Nanobody mutations against a GrdX family protein

The nanobody covered a helical surface of its target, a GrdX family protein, where exposed leucine and tryptophan side chains lay among negatively charged glutamates. All structures and outcomes here were computed rather than measured, so every judgement of binding traces back to a predicted interface.

Target sequence: MNYVVLTNNPLTKQLVEEKTSHELQFIDGSVQAVLSKCEERFSKGNHFLAADPMGGRRARPFPYLTIILEKGKDAALEDWERIADYSVLNGKRIDKYINNSERLNEDFRILDYSLTKTALKL

Starting nanobody sequence: QVQLVESGGGLVQAGGSLRLSCAASGFTSSSYYTHWYRQAPGKEREWVAAIININDKIHYADSVKGRFTISRDNAKNTVYLQMNSLKPEDTAVYYCNVLARNSSGSSGSYWGQGTQVTVSS

Folding the sequences together gives this model.
């Protein structure tokens, strides 16, 4: 199974490049930039969510996001709704993380990496 | 029952303009996503533009950026595609697609009948 991985996390970029043959798009930007790229993929067609980016629970607002897509059919309304819900939750909490220490941001990078590793079964 | 009606197609000289409309009915308005696609004879259907009603985000295909503008009139439940600086390669049947929930709450992907756009050189 070859996924398409969208991420702004350099640790996750490294994981995907070193341990998989999945397609990777690295976004040097915010969580909102990652979401916008996901919306572009949905709009072009032939892409849908392979995994819930929040694991089916309320998202924790943090500065890194990895979205895992699969090809083969168009995104359903439910896929769009999931990323829209994430965008609203993230937007409400982004200011609380604007002054994160580098150590806290490192912890968020490691968390996103670990969630991605689990979702890719690595 | 979800229904979509495209209109505004026609014959136009290169460099001209047309405005397409997609009038929608029969679905709940809380969350829906409207796309324009086009299909030329003998080619695969190509995405053109999208508008996301919940956050007003807009996306365009690279081939139409700067020339086409998508917009929405919530009072009329209608999405528009303003097409400027038209080229012969824009010639196609243009389709409106809506992802929405119908009146029964079921999600679906709905398509209009299409409207022909022909751009002569």

Residues are numbered sequentially along each chain, not by an antibody scheme. At the start, the binder's Tyr33, His35, Ile52 and Leu99 gathered around target Trp80, and its framework residue Trp47 rested on target Ser43 and Lys44. Binder Lys57 and His59 engaged target Glu39, while binder Arg101 paired with target Glu78 and Glu81. Each trial mutated the best binder so far, called the parent, and was compared with it.

Trial 1. Asn55→Tyr and Lys57→Arg, both in CDR2, improved the modelled interface. Asn55 had only grazed target Glu39, whereas the tyrosine lay against target Ala84, Ser87 and Val88. Arg57 kept the lysine's salt bridge to target Glu39, packed against it and Ser36, and hydrogen-bonded to target Gln32 and Ser87, as its broad guanidinium group allows. Binder His35 also gained a hydrogen bond to target Ser43. The two mutations could not be credited separately, and both were carried forward.

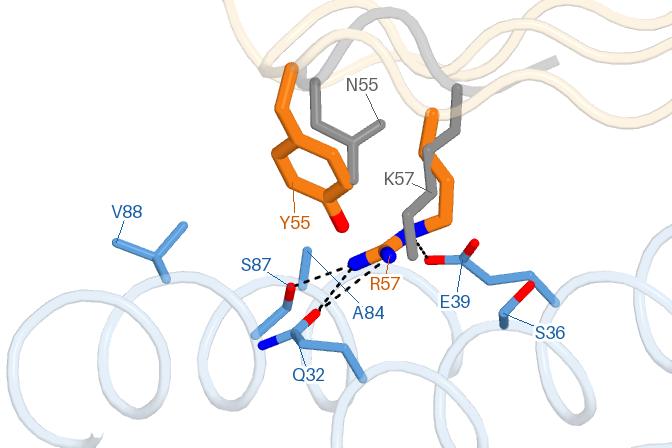
Lys57→Arg and Asn55→Tyr, with old side chains in gray, new ones in orange, and target Gln32, Ser36, Glu39, Ala84, Ser87 and Val88 in blue. Here and below, any dashes link polar atoms that lie close in one sampled model; the text goes by what most predictions agree on, which may be fewer bonds.

Trial 2. With Ser31→Gly, Ile52→Pro, Arg57→Met and Ser107→Lys, the design scored far below the parent. It could not be placed reliably on the target, leaving only the old contacts as a guide. Methionine cannot reproduce the salt bridge and hydrogen bonds of Arg57, and proline may have distorted CDR2 where Ile52 met target Glu39 and Trp80. Any of the four mutations could have contributed.

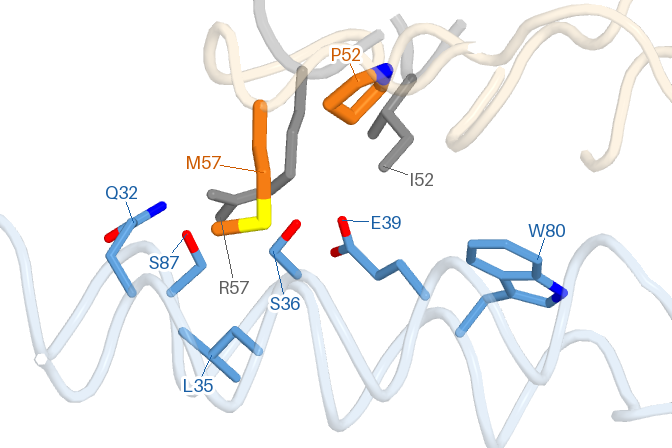
Arg57→Met and Ile52→Pro near target Gln32, Ser36, Glu39, Trp80 and Ser87.

Trial 3. Arg101→Glu in CDR3 made the nanobody much less likely to bind, by the model. The arginine had leaned on target Leu77 and formed salt bridges with target Glu78 and Glu81. The variant had no dependable pose, probably because the charge reversal replaced attraction to those glutamates with repulsion.

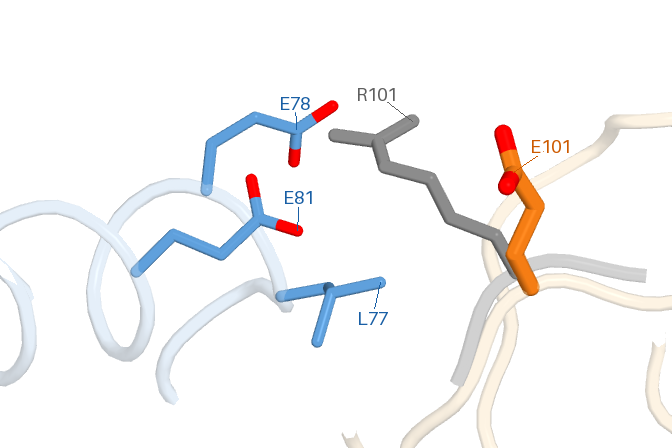
Arg101→Glu beside target Leu77, Glu78 and Glu81.

Trial 4. The CDR3 pair Leu99→Tyr and Ser107→Ala underperformed heavily in silico. In the parent, Leu99 had touched target Leu77 and Trp80, and Ser107 had touched target Leu77 while hydrogen-bonding to Glu78. No trustworthy complex emerged for the variant. A rigid aromatic ring may have fitted poorly at binder position 99, though this mutation was not tested alone.

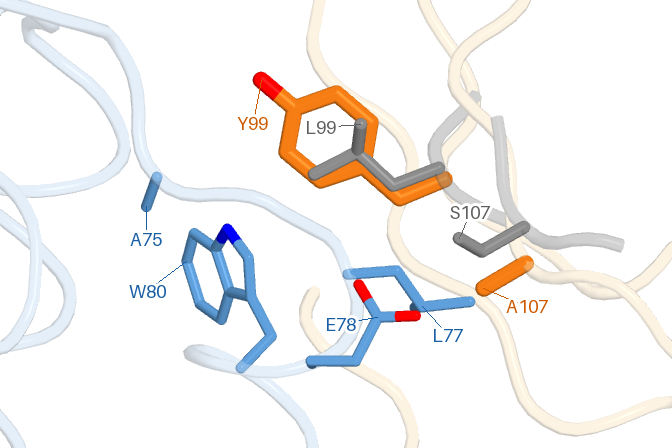
Leu99→Tyr and Ser107→Ala laid onto the parent's pose, with target Ala75, Leu77, Glu78 and Trp80.

Trial 5. After Tyr33→Phe in CDR1, the nanobody was predicted to bind more tightly. The ring stayed on target Leu77 and Trp80 and now also reached target Glu81 and Ala84, although binder Tyr37 lost a hydrogen bond to the backbone of target Ser43. Removing the hydroxyl presumably let the ring settle into this largely nonpolar patch without burying a polar group. Phe33 became part of the parent.

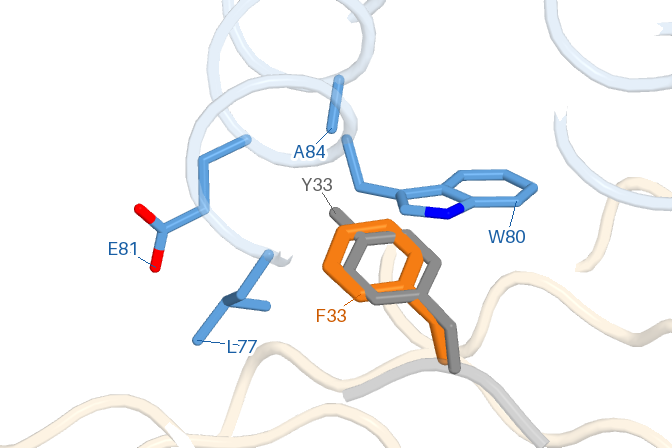
Tyr33→Phe among target Leu77, Trp80, Glu81 and Ala84.

Trial 6. Ile52→Asn in CDR2 scored below the parent. Isoleucine had packed against target Glu39 and Trp80, while asparagine offered only a hydrogen bond to that glutamate. The bond apparently did not repay the loss of hydrophobic contact with the tryptophan.

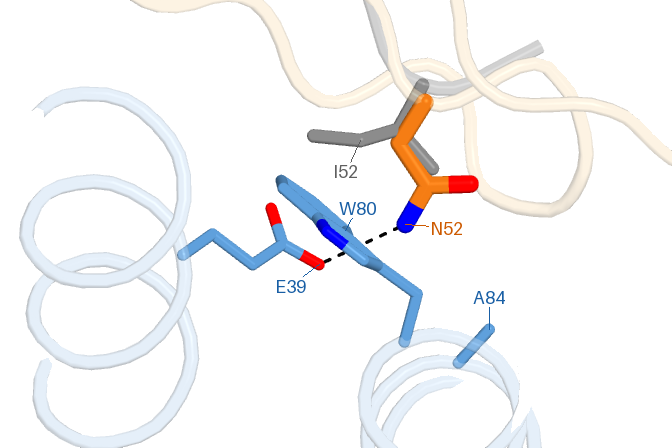
Ile52→Asn with target Glu39, Trp80 and Ala84.

Trial 7. Tyr55→Phe combined with Arg101→Pro caused the modelled interface to deteriorate sharply. The variant's placement was too uncertain to assign contacts. Phenylalanine lacks the hydroxyl of Tyr55, which in this parent hydrogen-bonded to target Glu39, and proline cannot form the arginine's salt bridges to target Glu78 and Glu81. Trial 3 made the loss of Arg101 the likelier cause, without proving it.

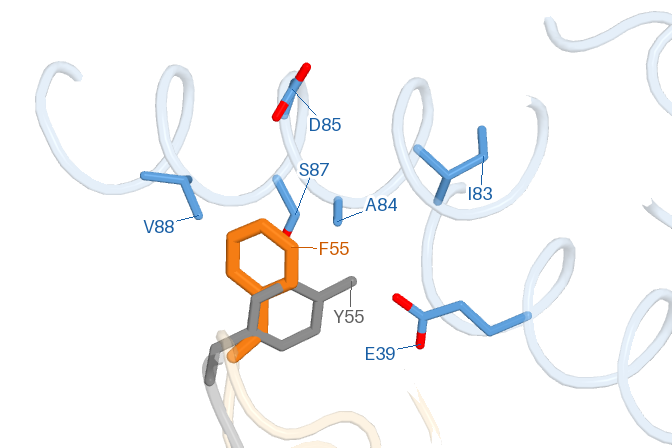
Tyr55→Phe laid onto the parent's pose, near target Glu39, Ala84, Ser87 and Val88.

Trial 8. A variant carrying Ile52→Leu and Ile54→Leu was predicted to bind more weakly. Leu52 still met target Glu39 and Trp80, but Leu54 lost the faint contact that isoleucine had made with target Ala84 and Val88. Binder Phe33 came away from target Glu81, binder Arg57 shifted its packing from target Ser36 to Glu39, and binder Tyr37 regained its bond to target Ser43. Moving the side-chain branch points may have nudged CDR2 and its neighbours into a poorer fit.

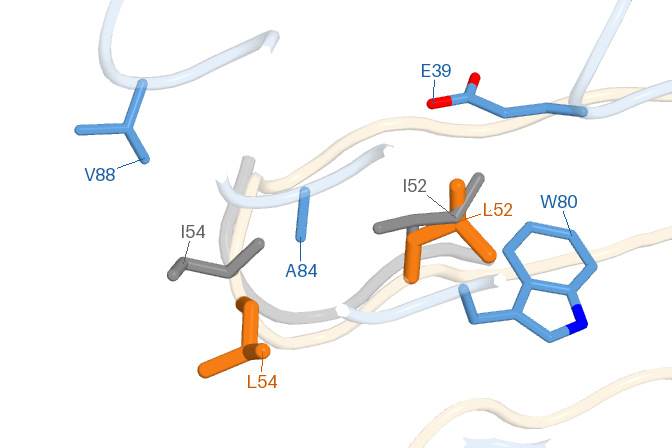
Ile52→Leu and Ile54→Leu facing target Glu39, Trp80, Ala84 and Val88.

Trial 9. Ser107→Pro in CDR3 scored about level with the parent. Proline kept the contact with target Leu77 and gave up the hydrogen bond to target Glu78, suggesting that this bond contributed little. The parent was retained.

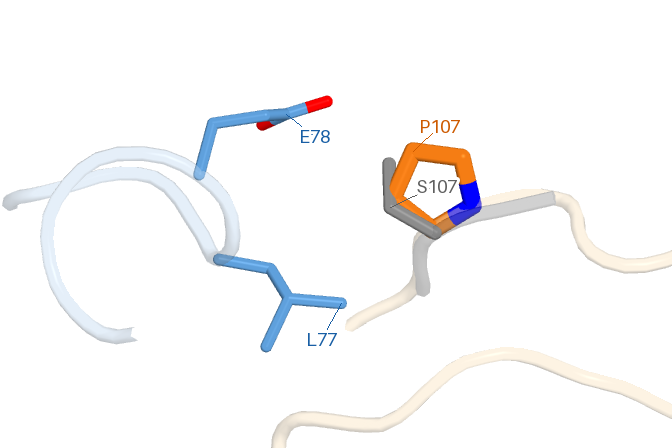
Ser107→Pro next to target Leu77 and Glu78.

Trial 10. Together, Ile54→Val, Tyr55→Asn, Leu99→Arg and Ser107→Pro outperformed the parent in silico. The smaller Val54 sat against target Ala84 and Val88, which isoleucine had merely brushed. The restored Asn55 gave up the tyrosine's packing but hydrogen-bonded to both Glu39 and Ser87 of the target, and binder Arg57 added packing against that glutamate. Arg99 only skimmed target Leu77 and Trp80, where leucine had rested on the tryptophan, and Pro107 behaved as in trial 9. A closer CDR2 fit is a plausible explanation, but no single mutation could be credited. All four were carried forward.

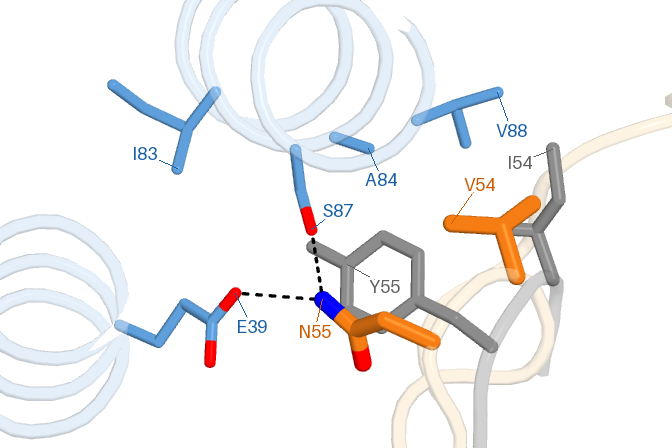
Tyr55→Asn and Ile54→Val with target Glu39, Ile83, Ala84, Ser87 and Val88.

Trial 11. Tyr32→Arg, Phe33→Tyr, Ile52→Leu and Arg57→Ser gave a design predicted to bind far more weakly. The short Ser57 hydrogen-bonded to target Glu39 but lost the salt bridge and the reach to target Gln32, Ser36 and Ser87. Tyr33 lacked the phenylalanine's contact with target Glu81, Leu52 kept the isoleucine's partners, and binder position 32 stayed out of steady contact. Nearby, binder Val54 left target Val88 as binder Asn55 gained packing against target Ser87. The losses at binder positions 57 and 33 seemed the likeliest causes.

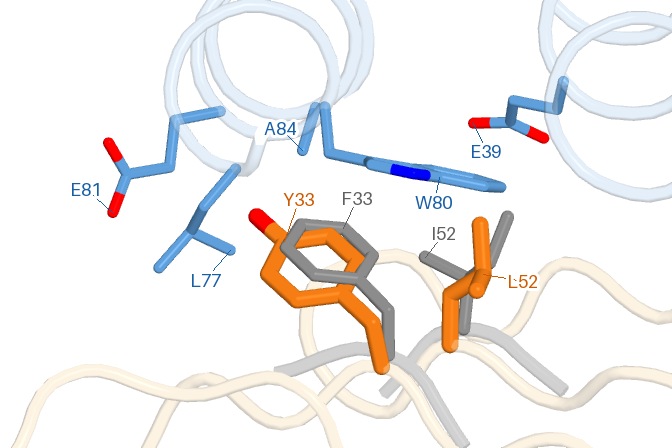
Phe33→Tyr and Ile52→Leu near target Glu39, Leu77, Trp80, Glu81 and Ala84.

Trial 12. Ser31→Arg in CDR1 left predicted binding essentially unchanged. Serine had scarcely reached target Glu81, whereas arginine packed against it and formed salt bridges with both it and target Asp85. These added contacts did not explain the flat result, although exposed salt bridges often gain little in competition with water. The mutation was not kept.

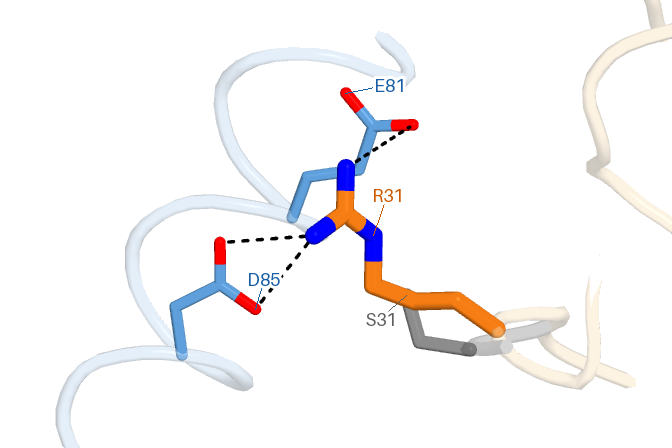
Ser31→Arg beside target Glu81 and Asp85.

Trial 13. With Ile52→Asn and Ala100→Gly, the modelled interface deteriorated. Asn52 again exchanged packing against target Glu39 and Trp80 for a hydrogen bond to the glutamate, and binder Val54 lost target Val88. In CDR3, Gly100 brushed target Leu77 just as alanine had, so the contacts pointed mainly to binder position 52.

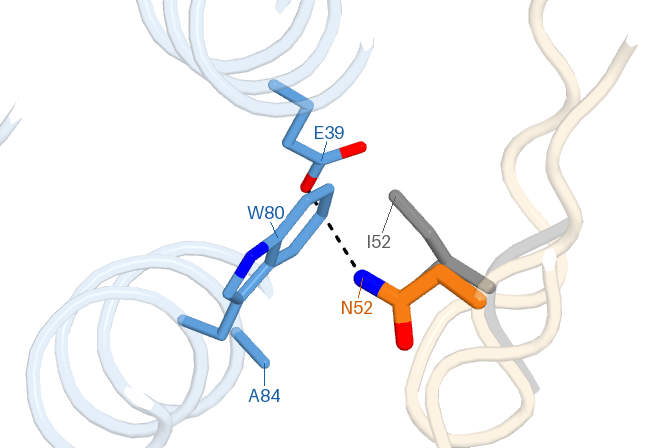
Ile52→Asn alongside target Glu39, Trp80 and Ala84.

Trial 14. The combination of Ser31→Asn, Phe33→His, Ala50→Gln and Asn55→His was far less likely to bind, by the model. It yielded no reliable bound arrangement. Histidine is more polar than Phe33 and may have suited target Leu77 and Trp80 poorly, while glutamine may have crowded the spot where the small Ala50 lay near target Ser43. The hydrogen bonds from Asn55 to target Glu39 and Ser87 were also at risk, and these effects could not be separated.

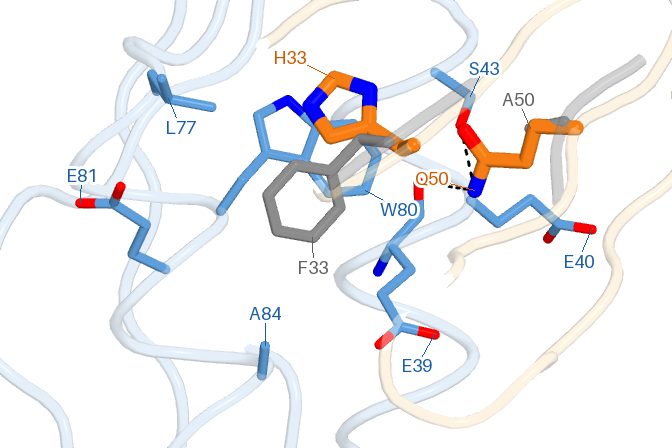
Phe33→His and Ala50→Gln with target Glu39, Ser43, Leu77, Trp80 and Glu81.

Trial 15. Arg57→Asn underperformed the parent in silico. Asparagine still touched and hydrogen-bonded to target Glu39, but the salt bridge disappeared along with the contacts to target Gln32, Ser36 and Ser87. Binder His35 also lost its hydrogen bond to target Ser43. This single mutation suggested that the site rewarded arginine's length and charge beyond simple polarity.

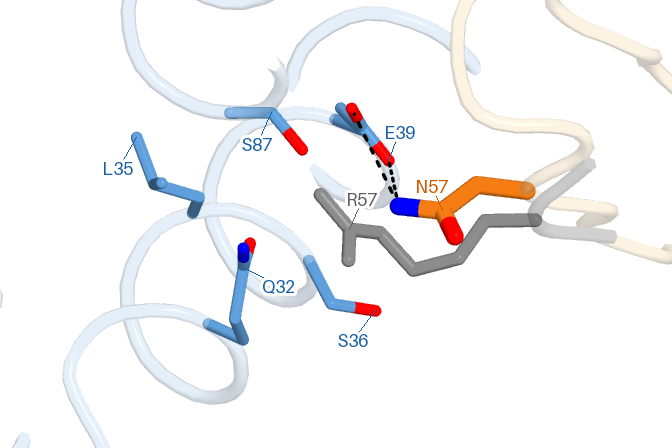
Arg57→Asn among target Gln32, Leu35, Ser36, Glu39 and Ser87.

Trial 16. Ile52→Asn, now made alone on the parent from trial 10, scored far below it. The asparagine held no lasting contact with the target, giving up the isoleucine's packing against Glu39 and Trp80. Binder Phe33 also left target Leu77, Glu81 and Ala84 and picked up target Glu39. Ile52 may therefore have helped to position that ring as well as covering the tryptophan.

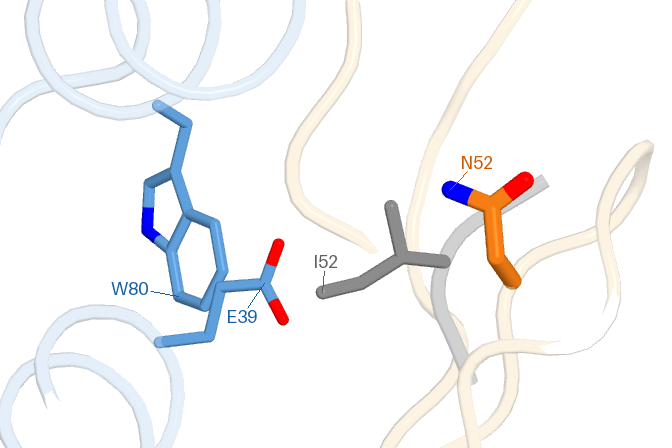
Ile52→Asn next to target Glu39 and Trp80.

Trial 17. Pairing Ile52→Asn with Asn53→Gly weakened predicted binding. Asn52 hydrogen-bonded to target Glu39 in place of the isoleucine's packing, binder Val54 lost target Val88, and binder position 53 had no steady contact before or after. The drop was smaller than in trial 16, perhaps because glycine let the loop accommodate the asparagine.

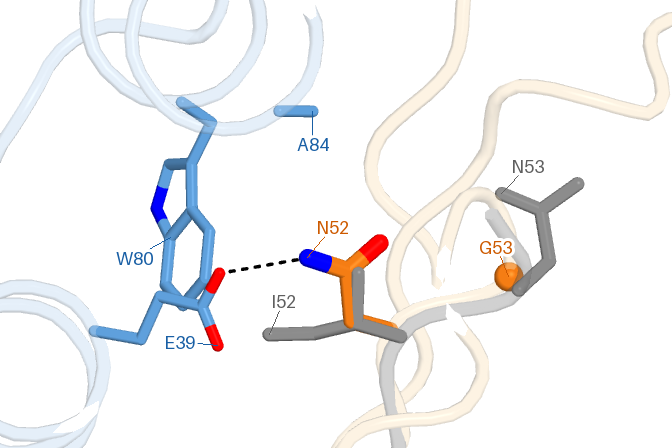
Ile52→Asn and Asn53→Gly near target Glu39, Trp80 and Ala84.

Trial 18. Ser106→Gln in CDR3 performed on a par with the parent in silico. Neither side chain engaged the target steadily, which was consistent with the lack of effect, and the mutation was not adopted.

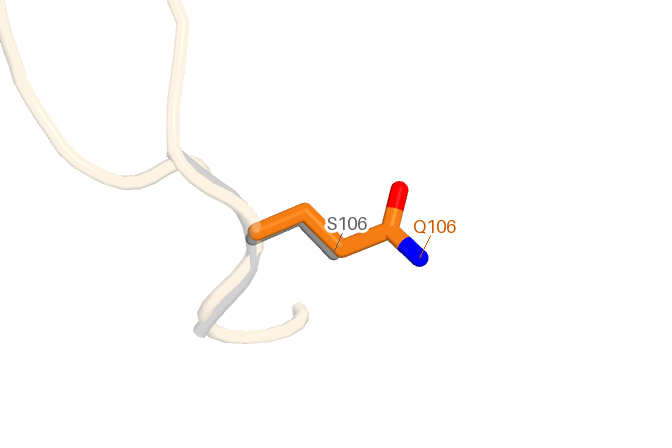
Ser106→Gln, with no target residue close enough to be drawn.

The best design overall came from trial 10. It scored far above the starting nanobody, and its interface was predicted with confidence. It differed from the start by Tyr33→Phe, Ile54→Val, Lys57→Arg, Leu99→Arg and Ser107→Pro, position 55 having returned to asparagine.

Final nanobody sequence: QVQLVESGGGLVQAGGSLRLSCAASGFTSSSYFTHWYRQAPGKEREWVAAIINVNDRIHYADSVKGRFTISRDNAKNTVYLQMNSLKPEDTAVYYCNVRARNSSGSPGSYWGQGTQVTVSS

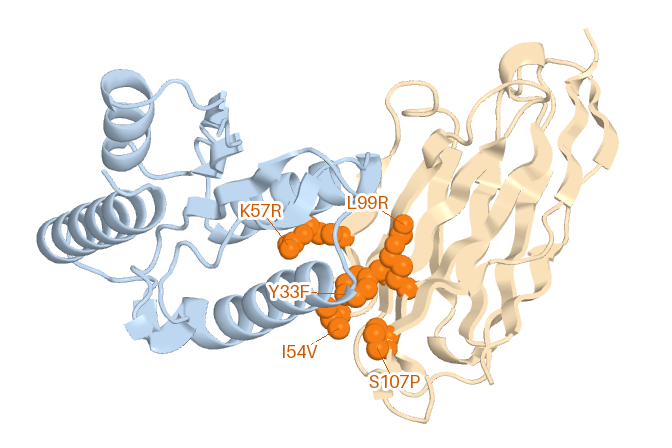
The final complex, with the target in pale blue, the binder in pale orange and the side chains that differ from the start as orange spheres.

Against this target, the predictions favored a nonpolar centre flanked by positive charges. At the centre, binder position 33 did best with a plain aromatic ring over target Leu77, Trp80 and Ala84, and position 52 with isoleucine against target Glu39 and Trp80. On the flanks, binder Arg57 linked target Glu39 with Gln32 and Ser87, and binder Arg101 paired with target Glu78 and Glu81. The binder's His35, Trp47 and His59 completed the interface but were never varied.

The favored CDR2 also had a small branched Val54 on target Ala84 and Val88 and a hydrogen-bonding Asn55, though that evidence came from a combined trial. Binder positions 31, 106 and 107 each tolerated a lone substitution without predicted gain. The predictions argued most directly against polar asparagine at binder position 52, a short neutral side chain at 57, a ring hydroxyl at 33 and a negative charge at 101.